User: The target is a bacterial 3-demethylubiquinone-9 3-methyltransferase.

Target sequence: MTFAVTTHLNFRGQARAALDFYQHVFGGEQTVMTYGAMGQAQLAGSPDHVIWGQVAAQDGFRIMAFDVQAGHDHDAGTNAFYVSLRGTSADAVRQRWEALAEGAAILQPIGPSAWSPLYGMLADKFGITWIVDVDPRS

Starting binder sequence: SSDDARDRLARLLYEALRRAGLDLPPDAADALIEFVLAVKELRSEGNNEDFSPEFSQLMQAFMDFIREHNPGVSPSELVRVIEELMRQ

The two are predicted to dock like this:
């Protein structure tokens, strides 16, 4: 199978802060390119806005983000999608949950469910909704 | 001409790599040159409305190529080199 799926989040000025946060939660390496550094400052509301960035960890976590250009619409939506984070270690899942929960709105407190020893749901401080659980087969 | 631009970019690339302490194999250096040329071509078309999606696709493809063929090279160091070349 040769398909890959990568989440690419859109912001209007918060992309670097979001990538800093996800690096804090997931670890790994952050890479950021700004409109200014790319010689494209005229396209953005600030030269420090992010034209492309990512956090990538060796455990397979990867997320990309950018800030929309000046004059382009940005609508984060309310419930178009959620991101599912499923791990095989309850300790690791709880650790990621506790970091994700910093500044979050808790939608379902993490705890046992009929389906998983750990399940929870939150909207993080950047407005991304996460469903977090331990794989019940682990 | 495109040949002159490529030759100039190659010289700038090797200077930037030397300053960064990076040692890219020839295939990775060629891929980086082609990547920068593609981004410059995208910019020069004057249609910035679609720049972010195509740029993201180019970045993802390039980063995947480097990770697959040159896994010891830091993405952050490569990004600094790309930024330097784009400012020229």
């Amino acid at each position: 199978m040769t398909f890959a799926v990568t989440t690419h989040l859109n912001f209007r000025g918060q992309a670097r802060a979001a990538l800093d946060f996800y690096q804090h939660v997931f670890g790994g390496e952050q890479t950021v390119m700004t409109y200014g550094a790319m010689g494209q400052a005229q396209l953005a509301g600030s030269p420090d806005h992010v034209i492309w960035g990512q956090v990538a960890a060796q455990d397979g976590f990867r997320i990309m983000a950018f800030d929309v250009q000046a004059g382009h619409d940005h609508d984060a939506g309310t419930n178009a999608f959620y991101v599912s984070l499923r791990g095989t270690s309850a300790d690791a899942v709880r650790q990621r949950w506790e970091a994700l929960a910093e500044g979050a709105a808790i939608l379902q407190p993490i705890g046992p469910s009929a389906w998983s020893p750990l399940y929870g749901m939150l909207a993080d401080k950047f407005g991304i909704t996460w469903i977090v659980d331990v794989d019940p087969r682990s | 001409s495109s040949d002159d631009a490529r030759d100039r970019l190659a010289r700038l690339l090797y200077e930037a790599l030397r300053r960064a302490g990076l040692d890219l194999p020839p295939d990775a250096a060629d891929a980086l040159i082609e990547f920068v040329l593609a981004v410059k071509e995208l910019r020069s078309e004057g249609n910035n409305e679609d720049f972010s999606p195509e740029f993201s696709q180019l970045m993802q493809a390039f980063m995947d190529f480097i990770r697959e063929h040159n896994p010891g090279v830091s993405p952050s160091e490569l990004v600094r080199v790309i930024e330097e070349l784009m400012r020229q």

Reply: Nothing here is measured; every structure and outcome is a computed prediction.

User: Does R43Y/M59H in the binder sacrifice binding strength?

Reply: Yes, predicted strength falls sharply. Binder R43 originally rests against target Q40, and binder M59 against target M33 and W52. The candidate cannot be placed reliably on the target. A polar histidine may suit that greasy patch poorly, but either substitution could be responsible.

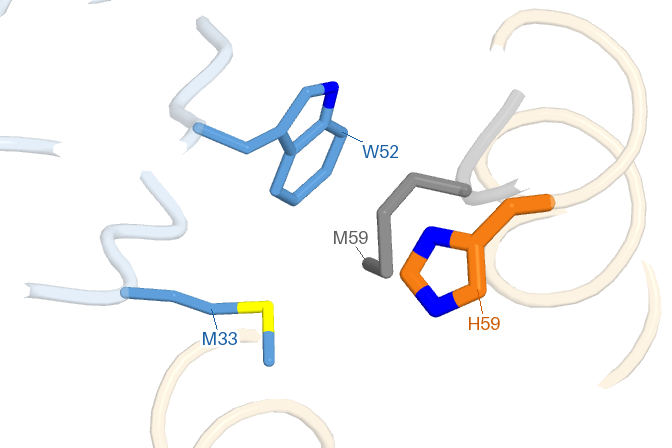
M59H overlaid on the earlier design's pose by target M33 and W52, with the old side chain gray, the new one orange and target residues blue. The close-ups each come from a single predicted structure, whose polar contacts are dashed; the text follows the consensus of the predictions, so the two can differ.

User: Were the binder to carry S52A/Q60D, how would it fare?

Reply: Likely better than the starting design. Binder position 52 trades target F66 for Y35 and Q69, with a backbone hydrogen bond to Q69. Binder position 60 switches its hydrogen bond from target T6 to W52. Neighboring contacts shift too, suggesting the binder settles differently. Both substitutions carry forward, their separate contributions unknown.

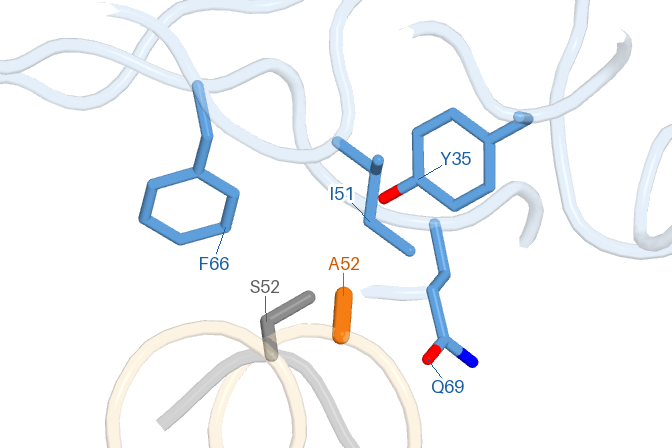
S52A with target Y35, I51, F66 and Q69.

User: What would you anticipate from P53L/F55W?

Reply: A decline in predicted binding. Binder F55 nestles among target M33, M38, I51 and W52; tryptophan loses W52, as does the hydrogen bond from binder D60. Binder L53 only grazes target F66. The larger ring may fit badly, though its effect isn't isolated.

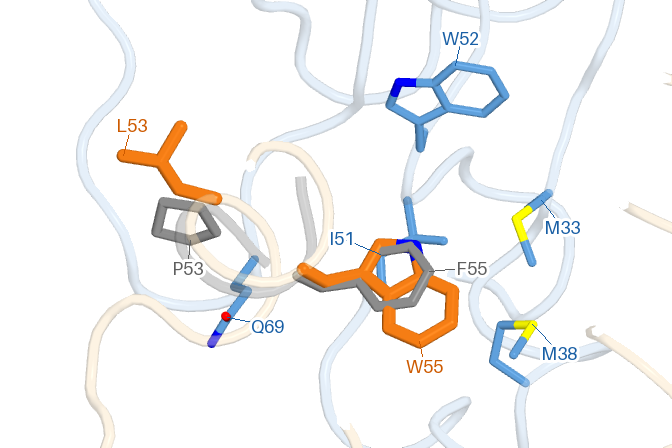
F55W and P53L with target M33, M38, I51, W52 and Q69.

User: Would P53M be worth keeping?

Reply: Yes, predicted binding improves greatly. The binder's proline only brushes target Q69, whereas methionine lies against target F66. A long, flexible, nonpolar side chain plausibly suits that aromatic ring, and replacing proline may also steady the binder's third helix. This becomes the best design so far.

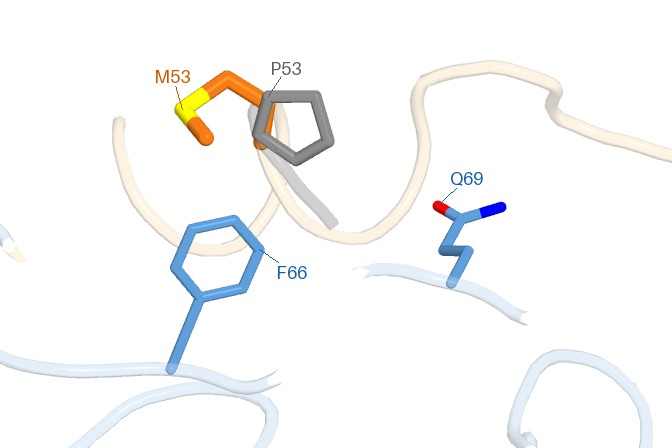
P53M with target F66 and Q69.

User: Good or bad for binding: N47D/E49V?

Reply: Bad, according to the prediction. Binder loop position 47 makes no lasting contact either way, but V49 loses the backbone hydrogen bond from E49 to target H72. Bonds from binder N48 to target Q69 and binder D60 to target W52 also disappear, although D60 pairs with target R62. The loop may have changed shape.

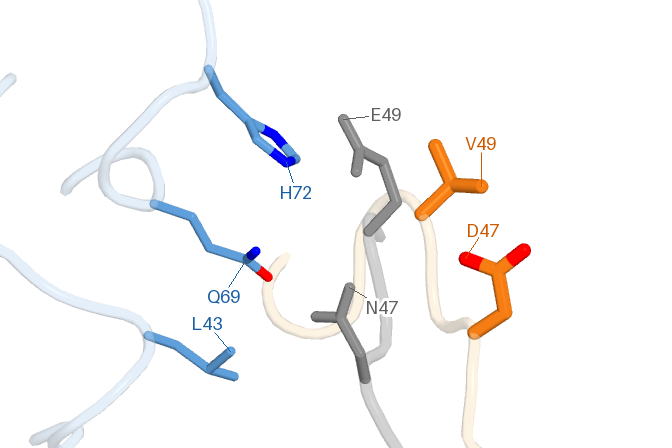
E49V and N47D with target L43, Q69 and H72.

User: Does R43M/E83K compromise recognition of the target?

Reply: No, predicted recognition is about the same. Binder M43 gives up arginine's hydrogen bond to the backbone of target M38, while binder K83 keeps target A37 and adds M33, presumably through its hydrocarbon stem. Losses and gains may cancel, and neither substitution is kept.

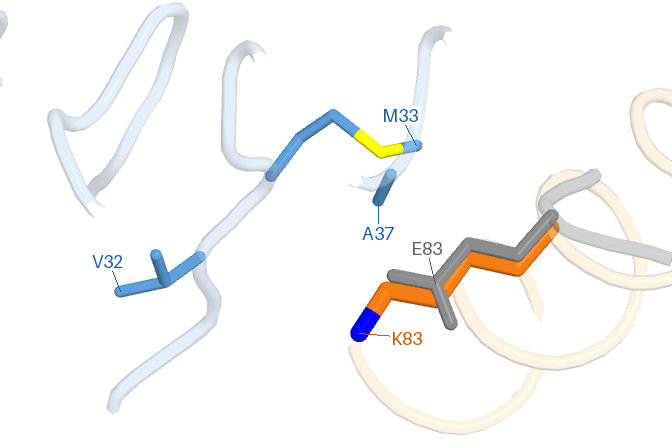
E83K with target V32, M33 and A37.

User: Does M86I cost binding strength?

Reply: No, modelled strength is preserved. Either side chain in the binder's fourth helix leans on target M38, so both nonpolar shapes seem adequate. Binder F51 also reaches target M38, without evident benefit. M86 stays.

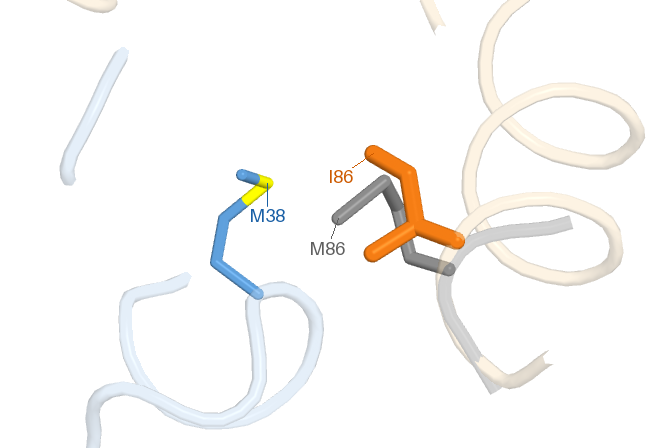
M86I with target M38.

User: How would a candidate with E49D/R67P compare with the best design so far?

Reply: Likely worse. Binder D49 retains the backbone bond to target H72. Binder P67 loses arginine's contact with target R62, removing a like-charge pairing, which might have been expected to help. Proline could be distorting the third helix, but this pair alone cannot establish that.

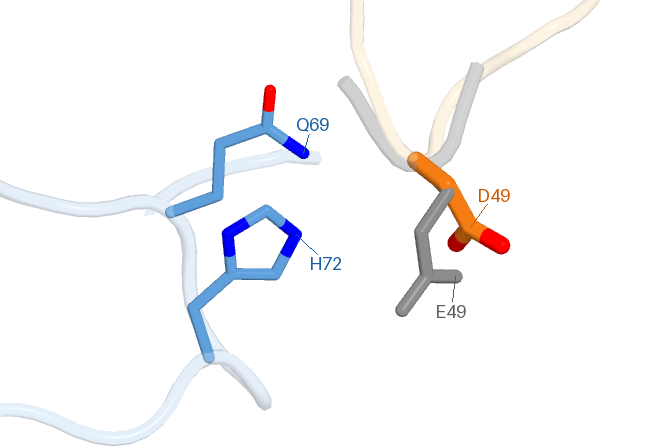
E49D with target Q69 and H72.

User: If you tried F55Y/I82E, what would you expect?

Reply: A steep decline in predicted binding. Binder F55 occupies the target's nonpolar pocket, and binder I82 touches target M33 alongside it. The candidate has no dependable modelled placement. Burying a hydroxyl or a charge there is probably costly, though the blame cannot be divided.

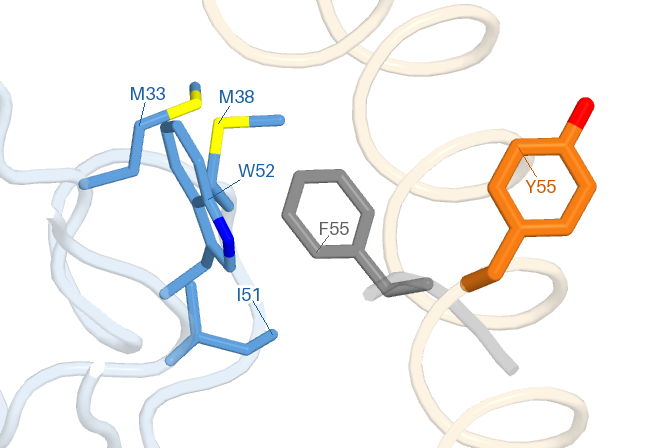
F55Y with target M33, M38, I51 and W52.

User: Would F55I be worth adopting?

Reply: No, predicted binding declines. Isoleucine keeps target I51 but loses M33, M38 and W52, and a new contact between binder V39 and target M38 doesn't compensate. Being nonpolar seems insufficient: the pocket apparently calls for phenylalanine's size and flat shape.

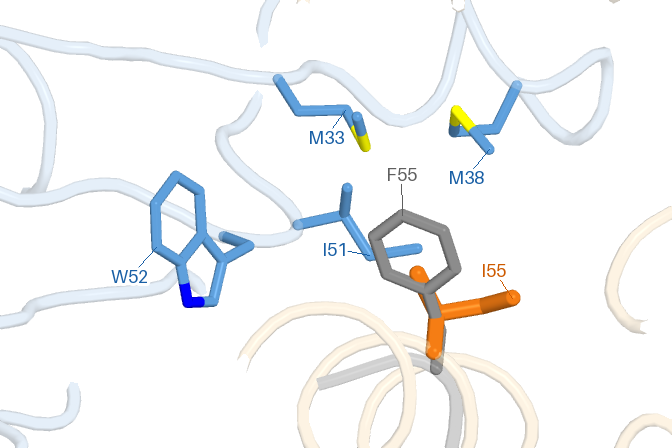
F55I with target M33, M38, I51 and W52.

User: Is P75K good or bad for binding?

Reply: Bad, as modelled. Binder P75 sits against target T31 at the start of the fourth helix. Lysine only skims target T31 and E29, forming no salt bridge, and binder S74 loses its hydrogen bond to target E29. Proline's rigidity probably holds this corner in place.

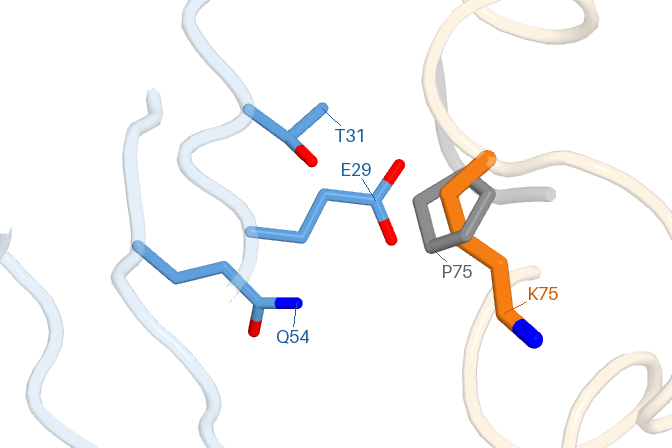
P75K with target E29, T31 and Q54.

User: Does V39E compromise recognition?

Reply: Yes, predicted recognition suffers severely. Valine, in the binder's second helix, hardly reaches target M38, while glutamate presses against it. The added contact puts a charge beside a greasy side chain, probably at the cost of shedding water. A new salt bridge from binder D64 to target R62 doesn't rescue it.

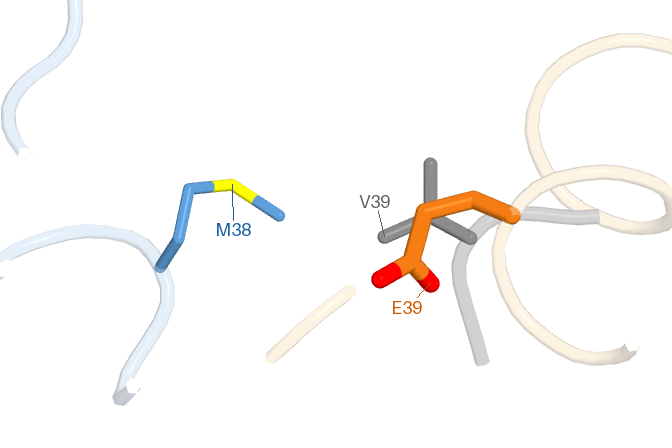
V39E with target M38.

User: Does S56I/S74K sacrifice binding strength?

Reply: No, predicted strength improves. Binder S56 scarcely meets target H8 and W52, whereas isoleucine fits against both and F66. Binder K74 forfeits serine's hydrogen bond to target E29, and binder A52 and D60 lose contact with target F66 and M64, respectively. Filling the aromatic patch is a plausible explanation, though I56 isn't tested alone. Both substitutions join the best design so far.

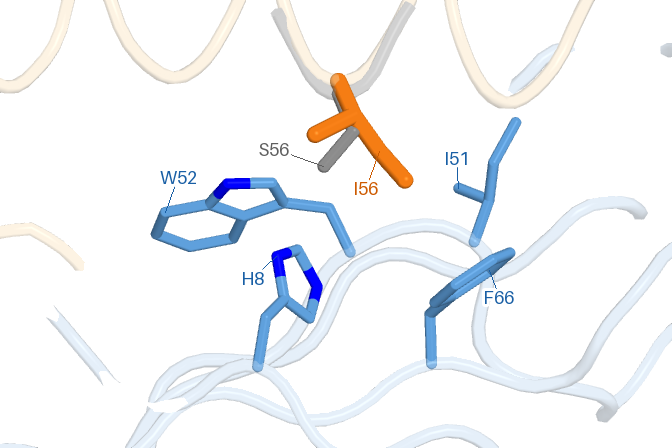
S56I with target H8, I51, W52 and F66.

User: How would the binder fare with S76T?

Reply: Likely on par with the best design so far. Serine hydrogen-bonds to target E29, while threonine, with its extra methyl, rests on target T31 instead. The exchange looks even, and S76 stays.

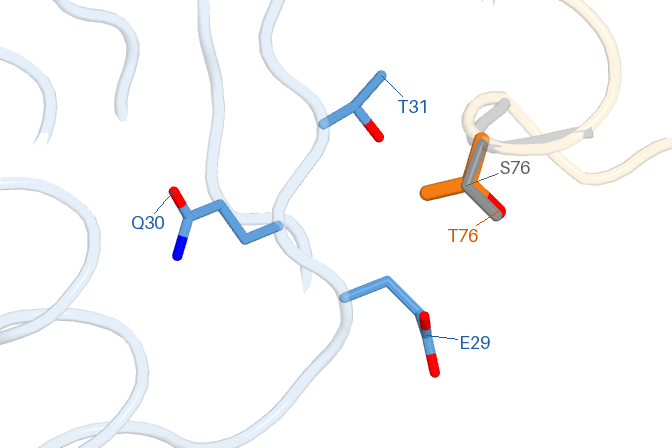
S76T with target E29, Q30 and T31.

User: What outcome would you anticipate from D27E?

Reply: Essentially no change in predicted binding. This position in the binder's second helix makes no sustained target contact with either side chain, and the charge is unchanged. D27 stays.

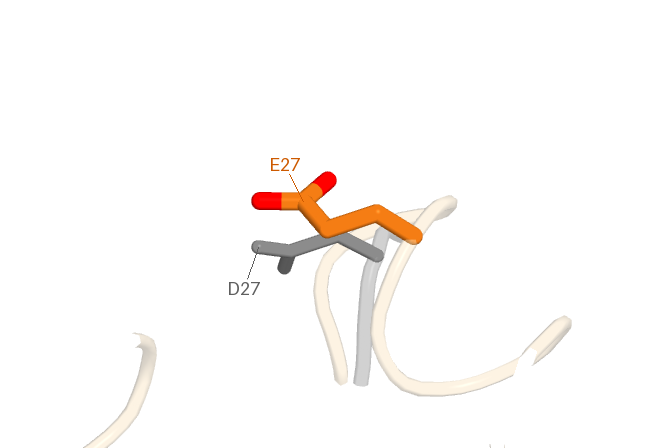
D27E, with no target residue near enough to draw.

User: Would E49D alone be worth keeping?

Reply: Not especially; predicted binding hardly moves. The shorter acid preserves the binder's backbone hydrogen bond to target H72. That points to R67P as the likelier cause of the decline with E49D/R67P. E49 stays.

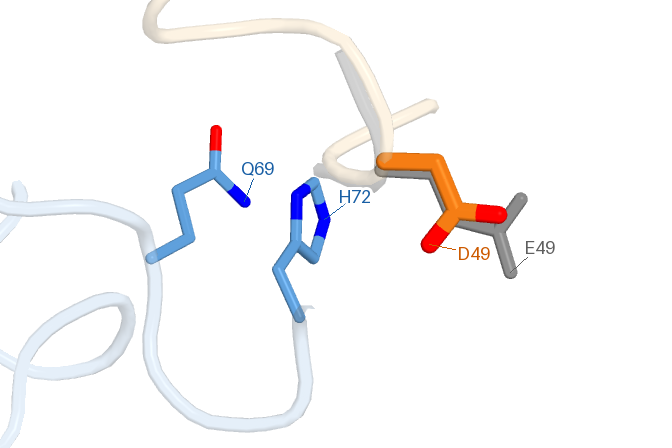
E49D with target Q69 and H72.

User: Good or bad for binding: V73A?

Reply: Neither, by the prediction. This binder loop position has no persistent target contact before or after, so trimming it apparently costs nothing at the interface. V73 stays.

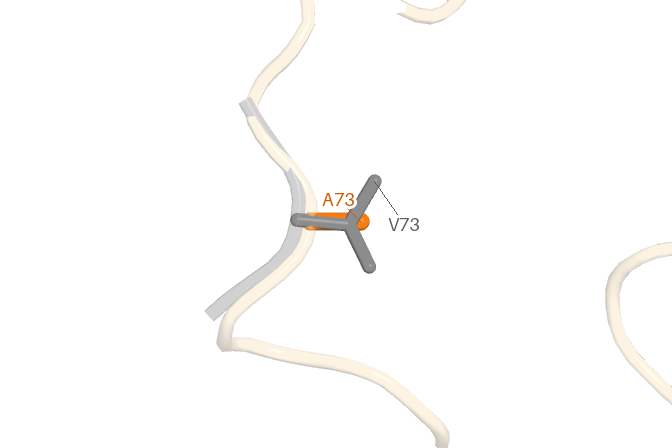
V73A, with no target residue within drawing range.

User: Which design comes out best overall?

Reply: The one carrying S52A/P53M/S56I/Q60D/S74K. Its predicted binding is far better than the starting design's, with a confidently modelled interface.

Final binder sequence: SSDDARDRLARLLYEALRRAGLDLPPDAADALIEFVLAVKELRSEGNNEDFAMEFIQLMDAFMDFIREHNPGVKPSELVRVIEELMRQ

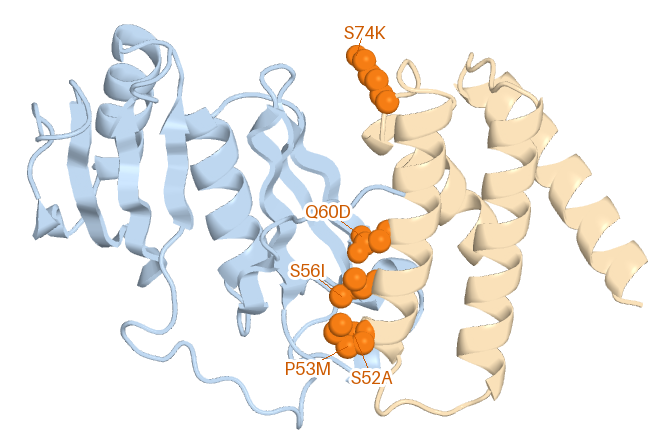
The whole final complex, with the target pale blue, the binder pale orange and side chains that differ from the start as orange spheres.

User: What does this target want from a binder?

Reply: The predictions favor a nonpolar face on the binder's third helix. Phenylalanine at binder position 55 fills the pocket of target M33, M38, I51 and W52, flanked by binder F51, M59 and M63. Methionine at binder 53, against target F66, gives the clearest individual gain. Isoleucine at binder 56, against target H8, W52 and F66, and a small alanine at binder 52 are favored too, each as part of a pair.

Around that core, the favored design has hydrogen bonds from binder D60 to target W52, and backbone bonds from the binder's 48–52 stretch to target Q69 and H72, with either acid serving at binder 49. Binder P75, V79, I82 and a nonpolar residue at 86 cover target T31, M33 and M38.

The predictions disfavor glutamate at binder 39, isoleucine at 55 and lysine at 75. Evidence from paired substitutions also cautions against larger rings at binder 55, polar residues at 59 or 82, valine at 49 and proline at 67. Salt bridges to target R62 appear in several candidates without improving predicted binding, so close nonpolar fit looks like the better priority.